Student: Which surface of bacterial small ribosomal subunit protein bS16 does this nanobody cover?

The target sequence is: MVVLRMKRMGRIRRPFYRISAMDKRSPRDGRVIEALGWFDPITTDPEKTINLKAGRIHYWLSVGAQPSETVAALFKKNGIDPKPGPHHAELVDSDKPVSMESAAE

The starting nanobody is: QVQLVESGGGLVQAGASLRLSCAASGSLLSSKYAHVGWYRQAPGKQRELVAAILLKYGIPNYADSVKGRFTISRDRAKNMVYLQMNSLKPEDTAVYYCNFAFYSSDRLIGSWGQGTQVTVSS

Folding the sequences together gives this model.
Amino acid sequence: MVVLRMKRMGRIRRPFYRISAMDKRSPRDGRVIEALGWFDPITTDPEKTINLKAGRIHYWLSVGAQPSETVAALFKKNGIDPKPGPHHAELVDSDKPVSMESAAE
Amino acid sequence: QVQLVESGGGLVQAGASLRLSCAASGSLLSSKYAHVGWYRQAPGKQRELVAAILLKYGIPNYADSVKGRFTISRDRAKNMVYLQMNSLKPEDTAVYYCNFAFYSSDRLIGSWGQGTQVTVSS
């Protein structure tokens, strides 16, 4: 099962988190399928608190990836429905810049 | 382009098994992002995810309603994806669709099959 996990970065004295798509059966240090963003709960700069690749997250949710409870809460707080399902397919373009290319016609 | 054809549907009694097949024409991408999925739609209801498989690593995802009863698998040599459906219930009655999805380089590429009817009588 593909899961969406949060990993605490260990070499920083302050908590800092990366969000990744991974195989549920992988060890915590196992293969990352795709990096999906990061969360810095300590920063004083509100523009540097969180970065989520929402289009990529919507894609993974559209194909049934399961967010962990912590990641689901973070998604909900940041305007992303954490419930997996096909409704996310309409939202995959929500964070990309204006582009002349789109999904296959 | 990937074209998809579903087969294996039919009328069965509750508790029976069916195997759905999704035949792909063209090249299936072996990207770490490419998926083939099974979706279903019952009359008067919205289409829902049943199962999807990440093509490169063979990692399956399942809806909670089918976990332990359904198994998605792939045969890369034959360009086939299968859905083994065991312990079928009347609630599983729907049109089942195969879908290919690939999102890379800010492009969502997708194809849908025409659907195959599965009917489970009590």
């Amino acid at each position: 099962m593909v899961v969406l996990r949060m990993k605490r970065m260990g070499r920083i004295r302050r908590p800092f988190y990366r969000i990744s798509a991974m195989d549920k059966r992988s060890p915590r240090d196992g293969r990352v399928i795709e990096a999906l963003g990061w969360f810095d709960p300590i920063t004083t700069d509100p523009e540097k608190t969180i970065n989520l690749k929402a289009g990529r997250i919507h894609y993974w949710l559209s194909v049934g990836a399961q967010p962990s409870e912590t990641v689901a809460a973070l998604f909900k707080k940041n305007g992303i429905d954490p419930k997996p399902g096909p409704h996310h397919a309409e939202l995959v373009d929500s964070d990309k810049p204006v582009s002349m290319e789109s999904a296959a016609e | 382009q990937v074209q998809l054809v579903e087969s294996g549907g039919g009328l069965v009694q509750a508790g029976a098994s069916l195997r759905l097949s999704c035949a792909a024409s063209g090249s299936l991408l072996s990207s770490k992002y490419a998926h083939v999925g099974w979706y279903r739609q019952a009359p008067g209801k919205q289409r829902e995810l049943v199962a999807a498989i990440l093509l490169k690593y063979g990692i399956p995802n399942y809806a909670d309603s089918v976990k332990g009863r359904f198994t998605i698998s792939r045969d890369r040599a034959k360009n086939m994806v299968y859905l083994q459906m065991n312990s079928l219930k009347p609630e599983d009655t729907a049109v089942y669709y195969c879908n290919f999805a690939f999102y890379s380089s800010d492009r969502l590429i997708g194809s849908w099959g025409q659907g195959t009817q599965v009917t489970v009588s009590s």

Tutor: It covers a helix bearing target Y59, W60 and V63, nearby strand residues V2 and I33, and V92 on another helix. Numbering is sequential along each chain, without an antibody scheme. Every structure and effect here is predicted, and none is measured.

Student: How does the K56S/Y57R/I59L/A101L candidate bind compared with the start?

Tutor: It is predicted to bind more tightly, and becomes the current lead. Binder L101 keeps alanine's backbone hydrogen bond to target Y59 and adds packing against it, plausibly because leucine reaches further. Binder L59 retains target V2 and D23 but loses M1. Binder R57 meets target I33, though near the like-charged R31, while position 56 makes no lasting contact. No single substitution can take the credit.

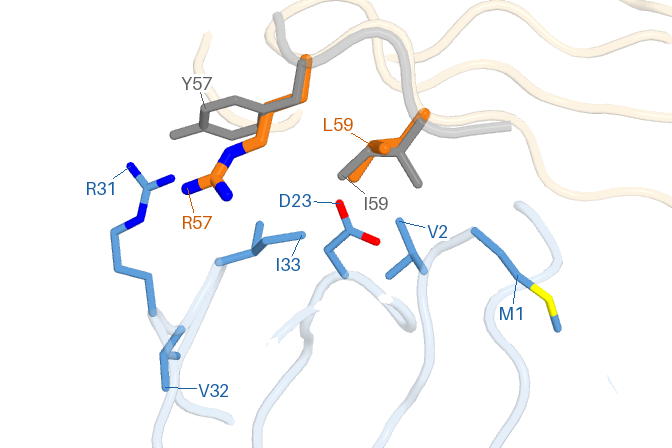
I59L and Y57R near target V2, D23, R31 and I33, with old side chains gray, new ones orange and target residues blue. Only one of the repeated predictions is pictured each time, with dashes for its possible hydrogen bonds; the description keeps to bonds found in a majority of the models.

Student: What's S105K/L108V likely to do to binding?

Tutor: Likely diminish it greatly, with no reliable binding pose. Binder L108 rests against target Y59 and V92, which a shorter valine may struggle to reach. Binder S105 has no stable contact to lose.

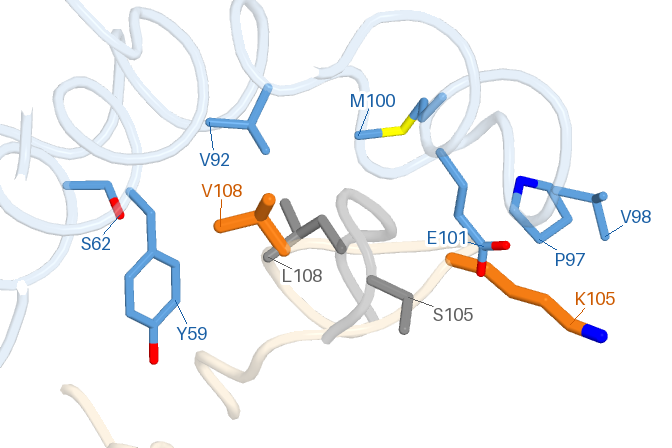
L108V and S105K on the earlier pose, near target Y59 and V92.

Student: What's the verdict on R57I/P60F?

Tutor: Unfavourable, with far weaker predicted binding and an uncertain placement. Removing the charge beside target R31 looks sensible, but binder P60, which only grazes target M1 and V2, may be needed to shape CDR2.

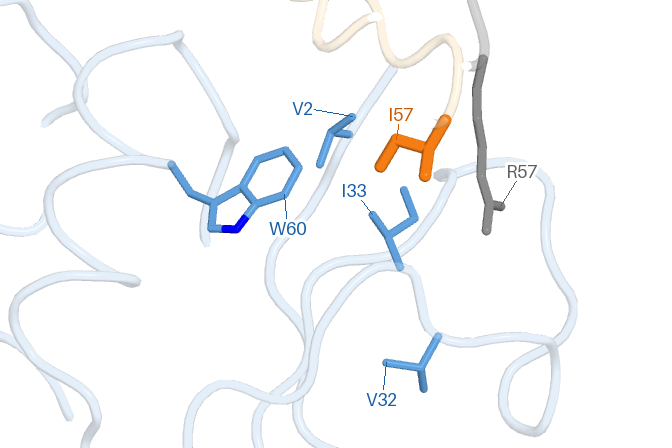
R57I on the earlier pose, near target V32 and I33.

Student: Give me a call on H35Y/Y103F/S104H/R107K: keep, cut, or indifferent?

Tutor: Cut; computed binding worsens sharply, and no clear pose emerges. In the current lead, H35 hydrogen-bonds to target Y59, and binder Y103 lies against target G55, R56, Y59 and V92. Altering both rings may disturb this central fit.

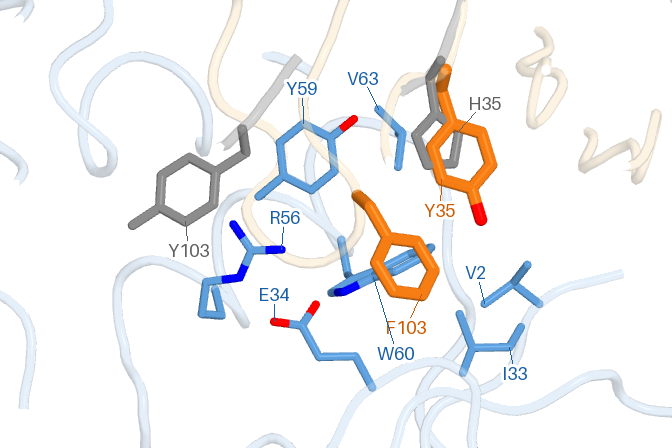
Y103F and H35Y on the earlier pose, near target R56, Y59 and W60.

Student: How does L59G/L101F compare with the current lead?

Tutor: It is expected to bind far more weakly, with no settled pose. Glycine removes the side chain covering target V2 and D23, while phenylalanine may crowd target Y59.

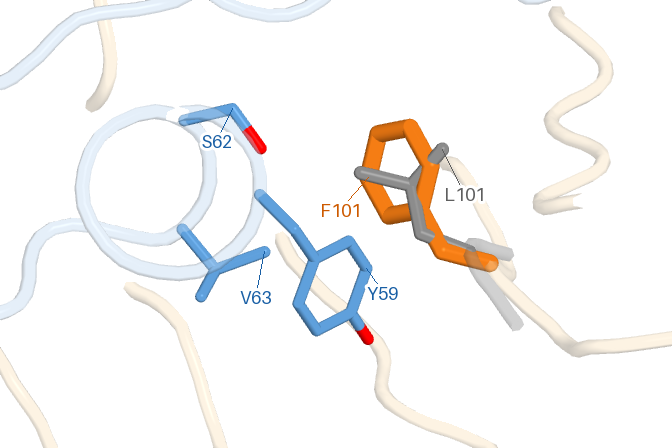
L101F on the earlier pose, near target Y59, S62 and V63.

Student: What should I expect from A34S/L54V/P60I/F102Q?

Tutor: Likely a large loss of binding, and the geometry is unresolved. Of these binder residues, only L54 packs substantially, against target I33 and W60. Valine may cover that hydrophobic patch poorly, though the other substitutions could also matter.

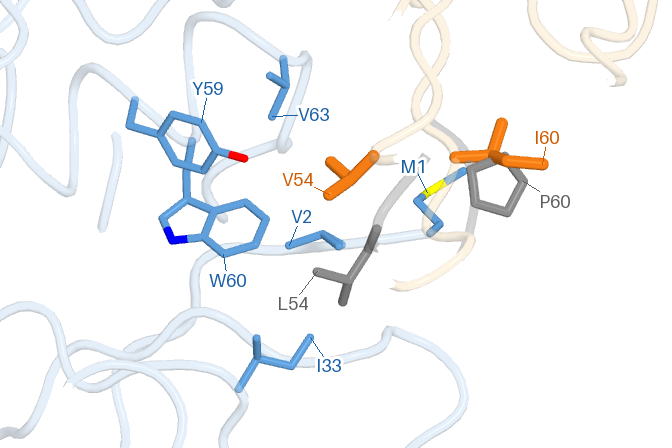
L54V and P60I near target V2, I33 and W60.

Student: And the verdict on P60L/R107L?

Tutor: Strongly unfavourable for modelled binding, with no dependable pose. Binder P60 only skims the target, as does binder R107 at target P97, so contacts don't explain it.

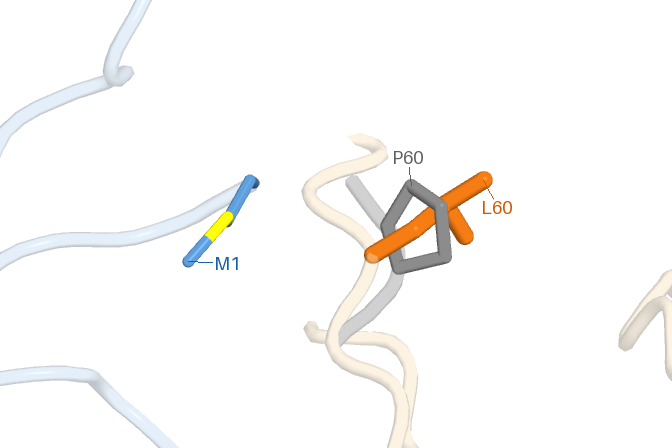
P60L on the earlier pose, beside target M1.

Student: Keep, cut, or indifferent on Y33W/S105W?

Tutor: Cut; predicted binding falls steeply, leaving the placement unclear. Binder Y33 fits against target I33, E34 and W60, with a backbone hydrogen bond to Y59. Tryptophan may be too bulky there.

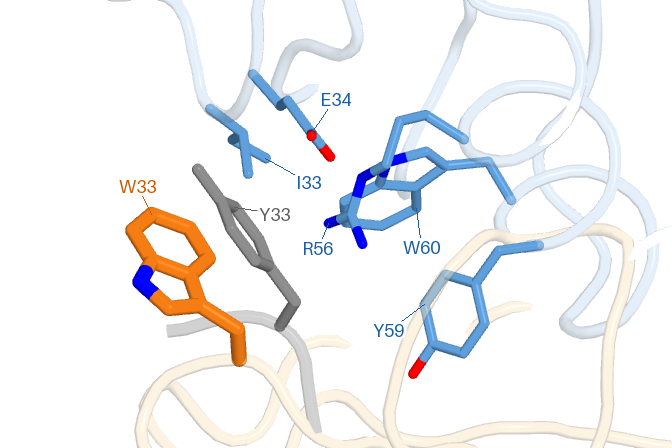
Y33W on the earlier pose, near target I33, E34 and W60.

Student: Describe how P60L/R107S binds relative to the current lead.

Tutor: Far more weakly in the prediction, again without a trustworthy pose. P60L fares badly whether binder position 107 becomes hydrophobic or polar. That suggests proline's rigidity matters, but both candidates also lose the arginine.

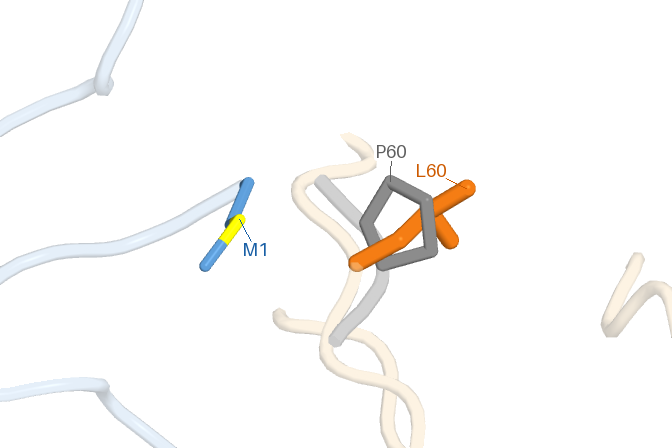
P60L on the earlier pose, next to target M1.

Student: What's A34L/R107Y likely to do?

Tutor: Likely weaken binding severely, with no convincing complex. Binder A34 only brushes target Y59, and binder R107 is peripheral too, so their contacts offer little explanation.

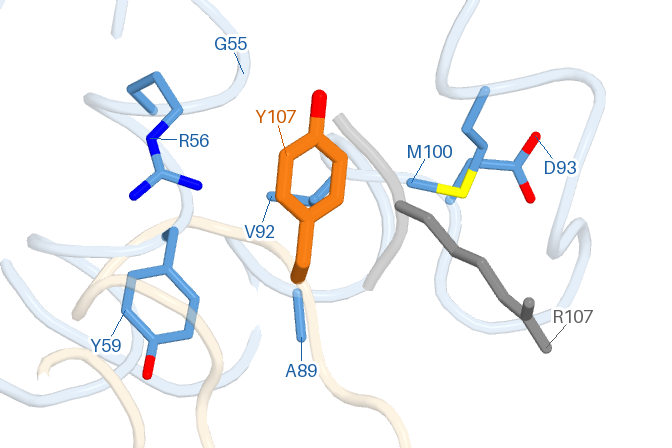
R107Y on the earlier pose, near target R56, Y59 and V92.

Student: What's the verdict on H35N/D106G?

Tutor: Unfavourable, with much weaker computed binding and an undetermined pose. Asparagine can hydrogen-bond, but lacks the ring that binder H35 sets against target Y59, W60 and V63. Glycine might also loosen CDR3.

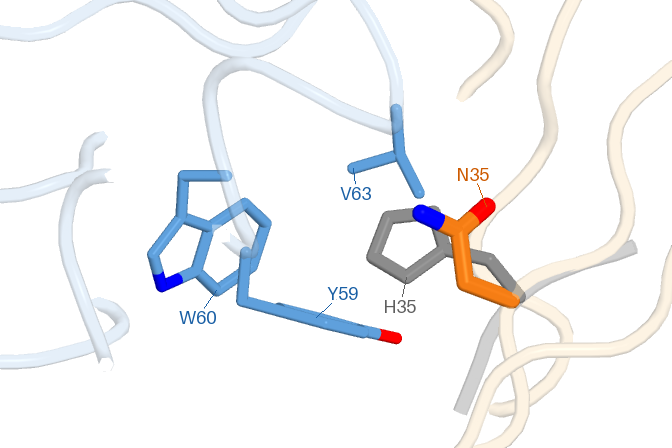
H35N on the earlier pose, near target Y59, W60 and V63.

Student: Your call on S105K/L108W?

Tutor: Cut; expected binding is far worse, and no pose is credible. Both smaller and larger replacements for binder L108 fare badly, suggesting a size preference beside target Y59 and V92. However, S105K accompanies both and could be responsible.

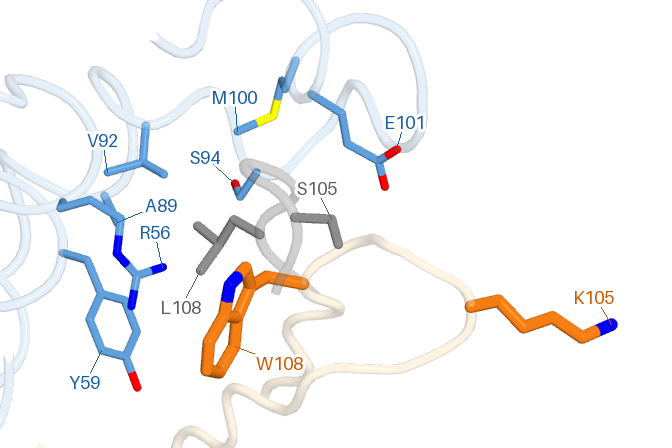
L108W and S105K on the earlier pose, near target Y59, A89 and V92.

Student: How does L59W/F102Y compare?

Tutor: It is predicted to bind much more weakly, with its orientation in doubt. Tryptophan may not fit where binder L59 meets target V2 and D23. Binder F102 has only a glancing contact with target Y59 to lose.

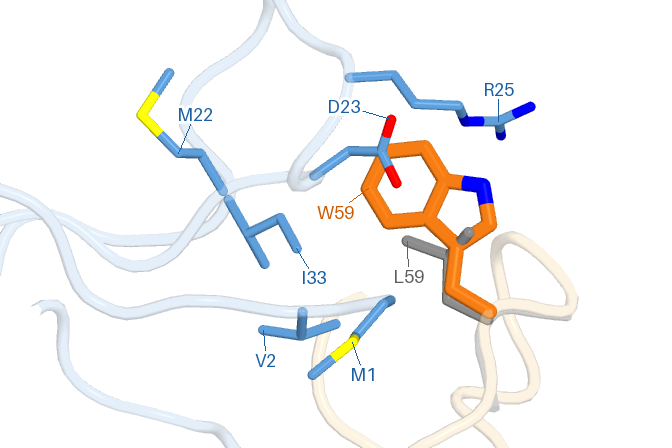
L59W near target V2, D23 and R25.

Student: What's the likely effect of Y33F/L59F/D106W/R107Y?

Tutor: Likely far poorer binding, without a reliable structure to inspect. Binder Y33 and L59 both pack against the target's strands, and CDR3 gains two bulky rings, so the cause can't be singled out.

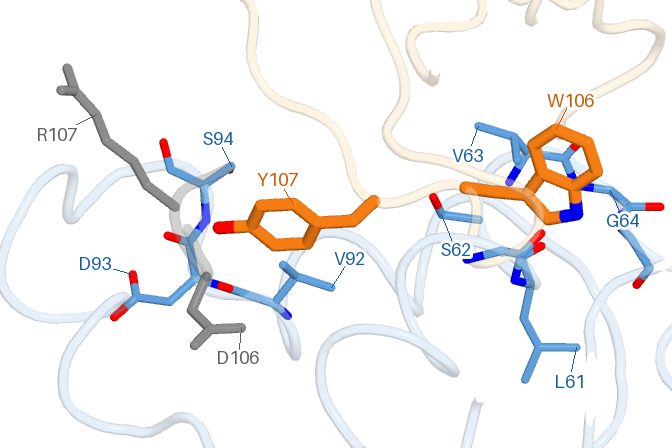
R107Y and D106W on the earlier pose, near target S62, V63 and V92.

Student: What's the verdict on D106N/G110S?

Tutor: Favourable: predicted binding improves, and this becomes the current lead. Binder D106 has no persistent contact, whereas N106 lightly touches target D93. Removing a negative charge near that aspartate may ease repulsion. Binder position 110 makes no lasting contact either way, but could contribute indirectly.

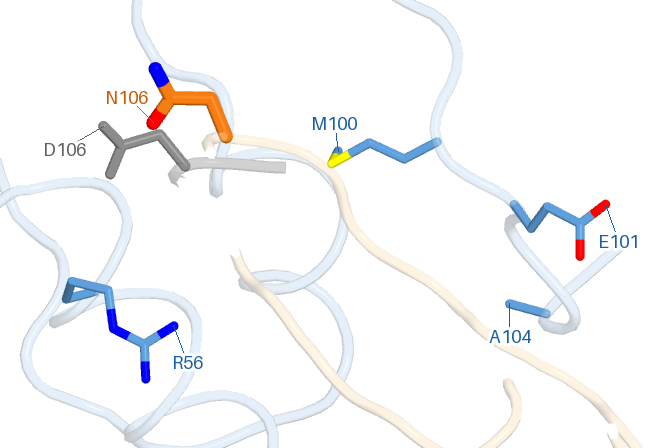
D106N with target R56, M100 and E101.

Student: Keep, cut, or indifferent on L28E/F102L?

Tutor: Keep; computed binding improves, making this the current lead. Binder position 28 has no stable contact before or after, and L102 grazes target Y59 just as phenylalanine does. The contacts don't account for the gain.

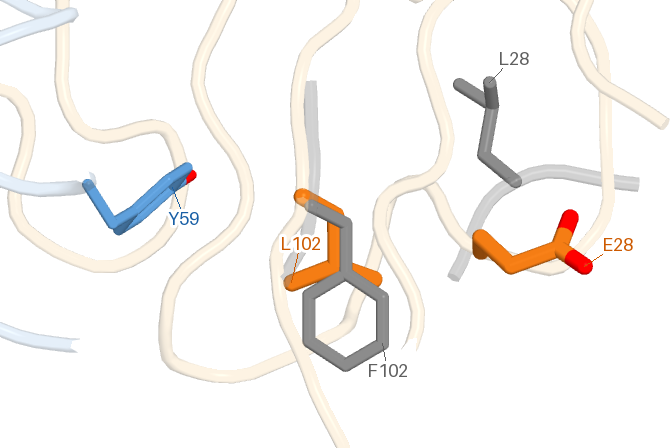
F102L and L28E with target Y59.

Student: How does H35I/N61E bind compared with that lead?

Tutor: Far more weakly, by prediction, with no well-defined pose. Isoleucine cannot supply histidine's side-chain hydrogen bond to target Y59. Binder N61 hydrogen-bonds to the backbone of target V2 and G64, where glutamate, longer and lacking a side-chain donor, may fit poorly.

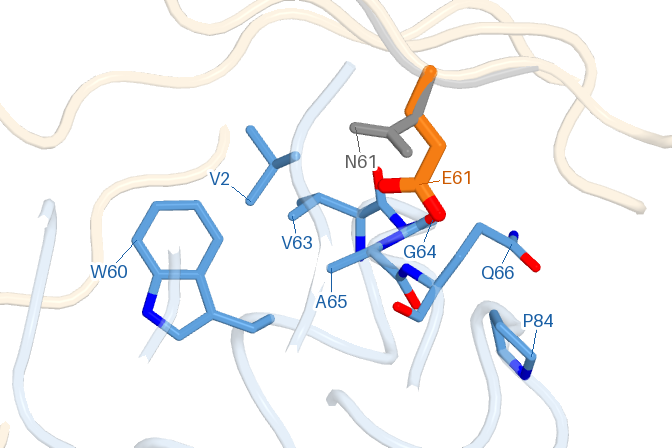
N61E on the earlier pose, near target V2, V63 and G64.

Student: What's H35Y/N106H likely to do?

Tutor: Likely diminish binding greatly. Binder Y35 still lies against target Y59, W60 and V63, but the hydrogen bond to Y59 disappears. Binder Y33 loses target I33, and binder L49 and A52 lose target V63, although binder R57 gains packing with target R31 and binder N61 a hydrogen bond to target V63's backbone. Position 106 still just brushes target D93, so the larger ring at 35 is the likelier cause.

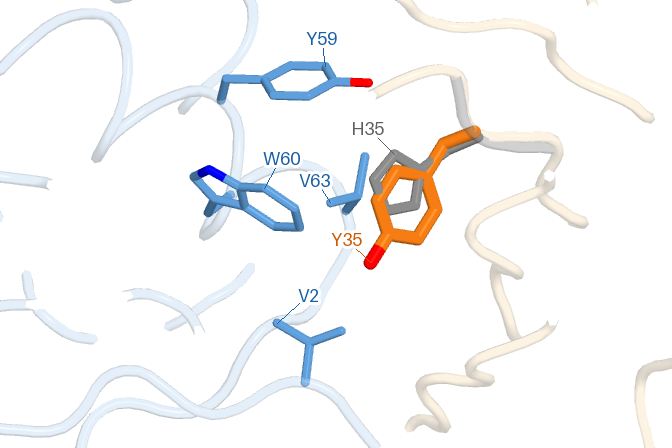
H35Y near target Y59, W60 and V63.

Student: Which design is best overall?

Tutor: The one carrying L28E/K56S/Y57R/I59L/A101L/F102L/D106N/G110S. Its predicted binding is far better than the start's, with moderate confidence in the interface.

Its sequence is: QVQLVESGGGLVQAGASLRLSCAASGSELSSKYAHVGWYRQAPGKQRELVAAILLSRGLPNYADSVKGRFTISRDRAKNMVYLQMNSLKPEDTAVYYCNFLLYSSNRLISSWGQGTQVTVSS

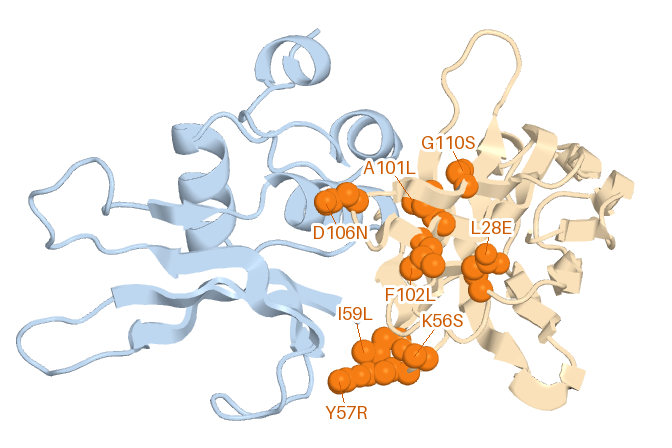
The whole final complex, with the target pale blue, the binder pale orange and side chains that differ from the start as orange spheres.

Student: So what does this target want from a binder?

Tutor: The predictions favour surrounding target Y59 with binder H35, a compact ring that hydrogen-bonds, plus aliphatic L101 and aromatic Y103. Binder Y33 and L54 cover the hydrophobic target I33 and W60. Medium-sized leucines suit the flanks, with binder L59 on target V2 and D23, and binder L108 on target A89 and V92. Binder N61 supplies a neutral amide for the target's backbone, and asparagine may also suit binder position 106.

They disfavour candidates that replace binder H35, resize those leucines, or alter Y33, P60 or R107 in the binder. Because the substitutions always come in groups, each of these preferences remains an inference.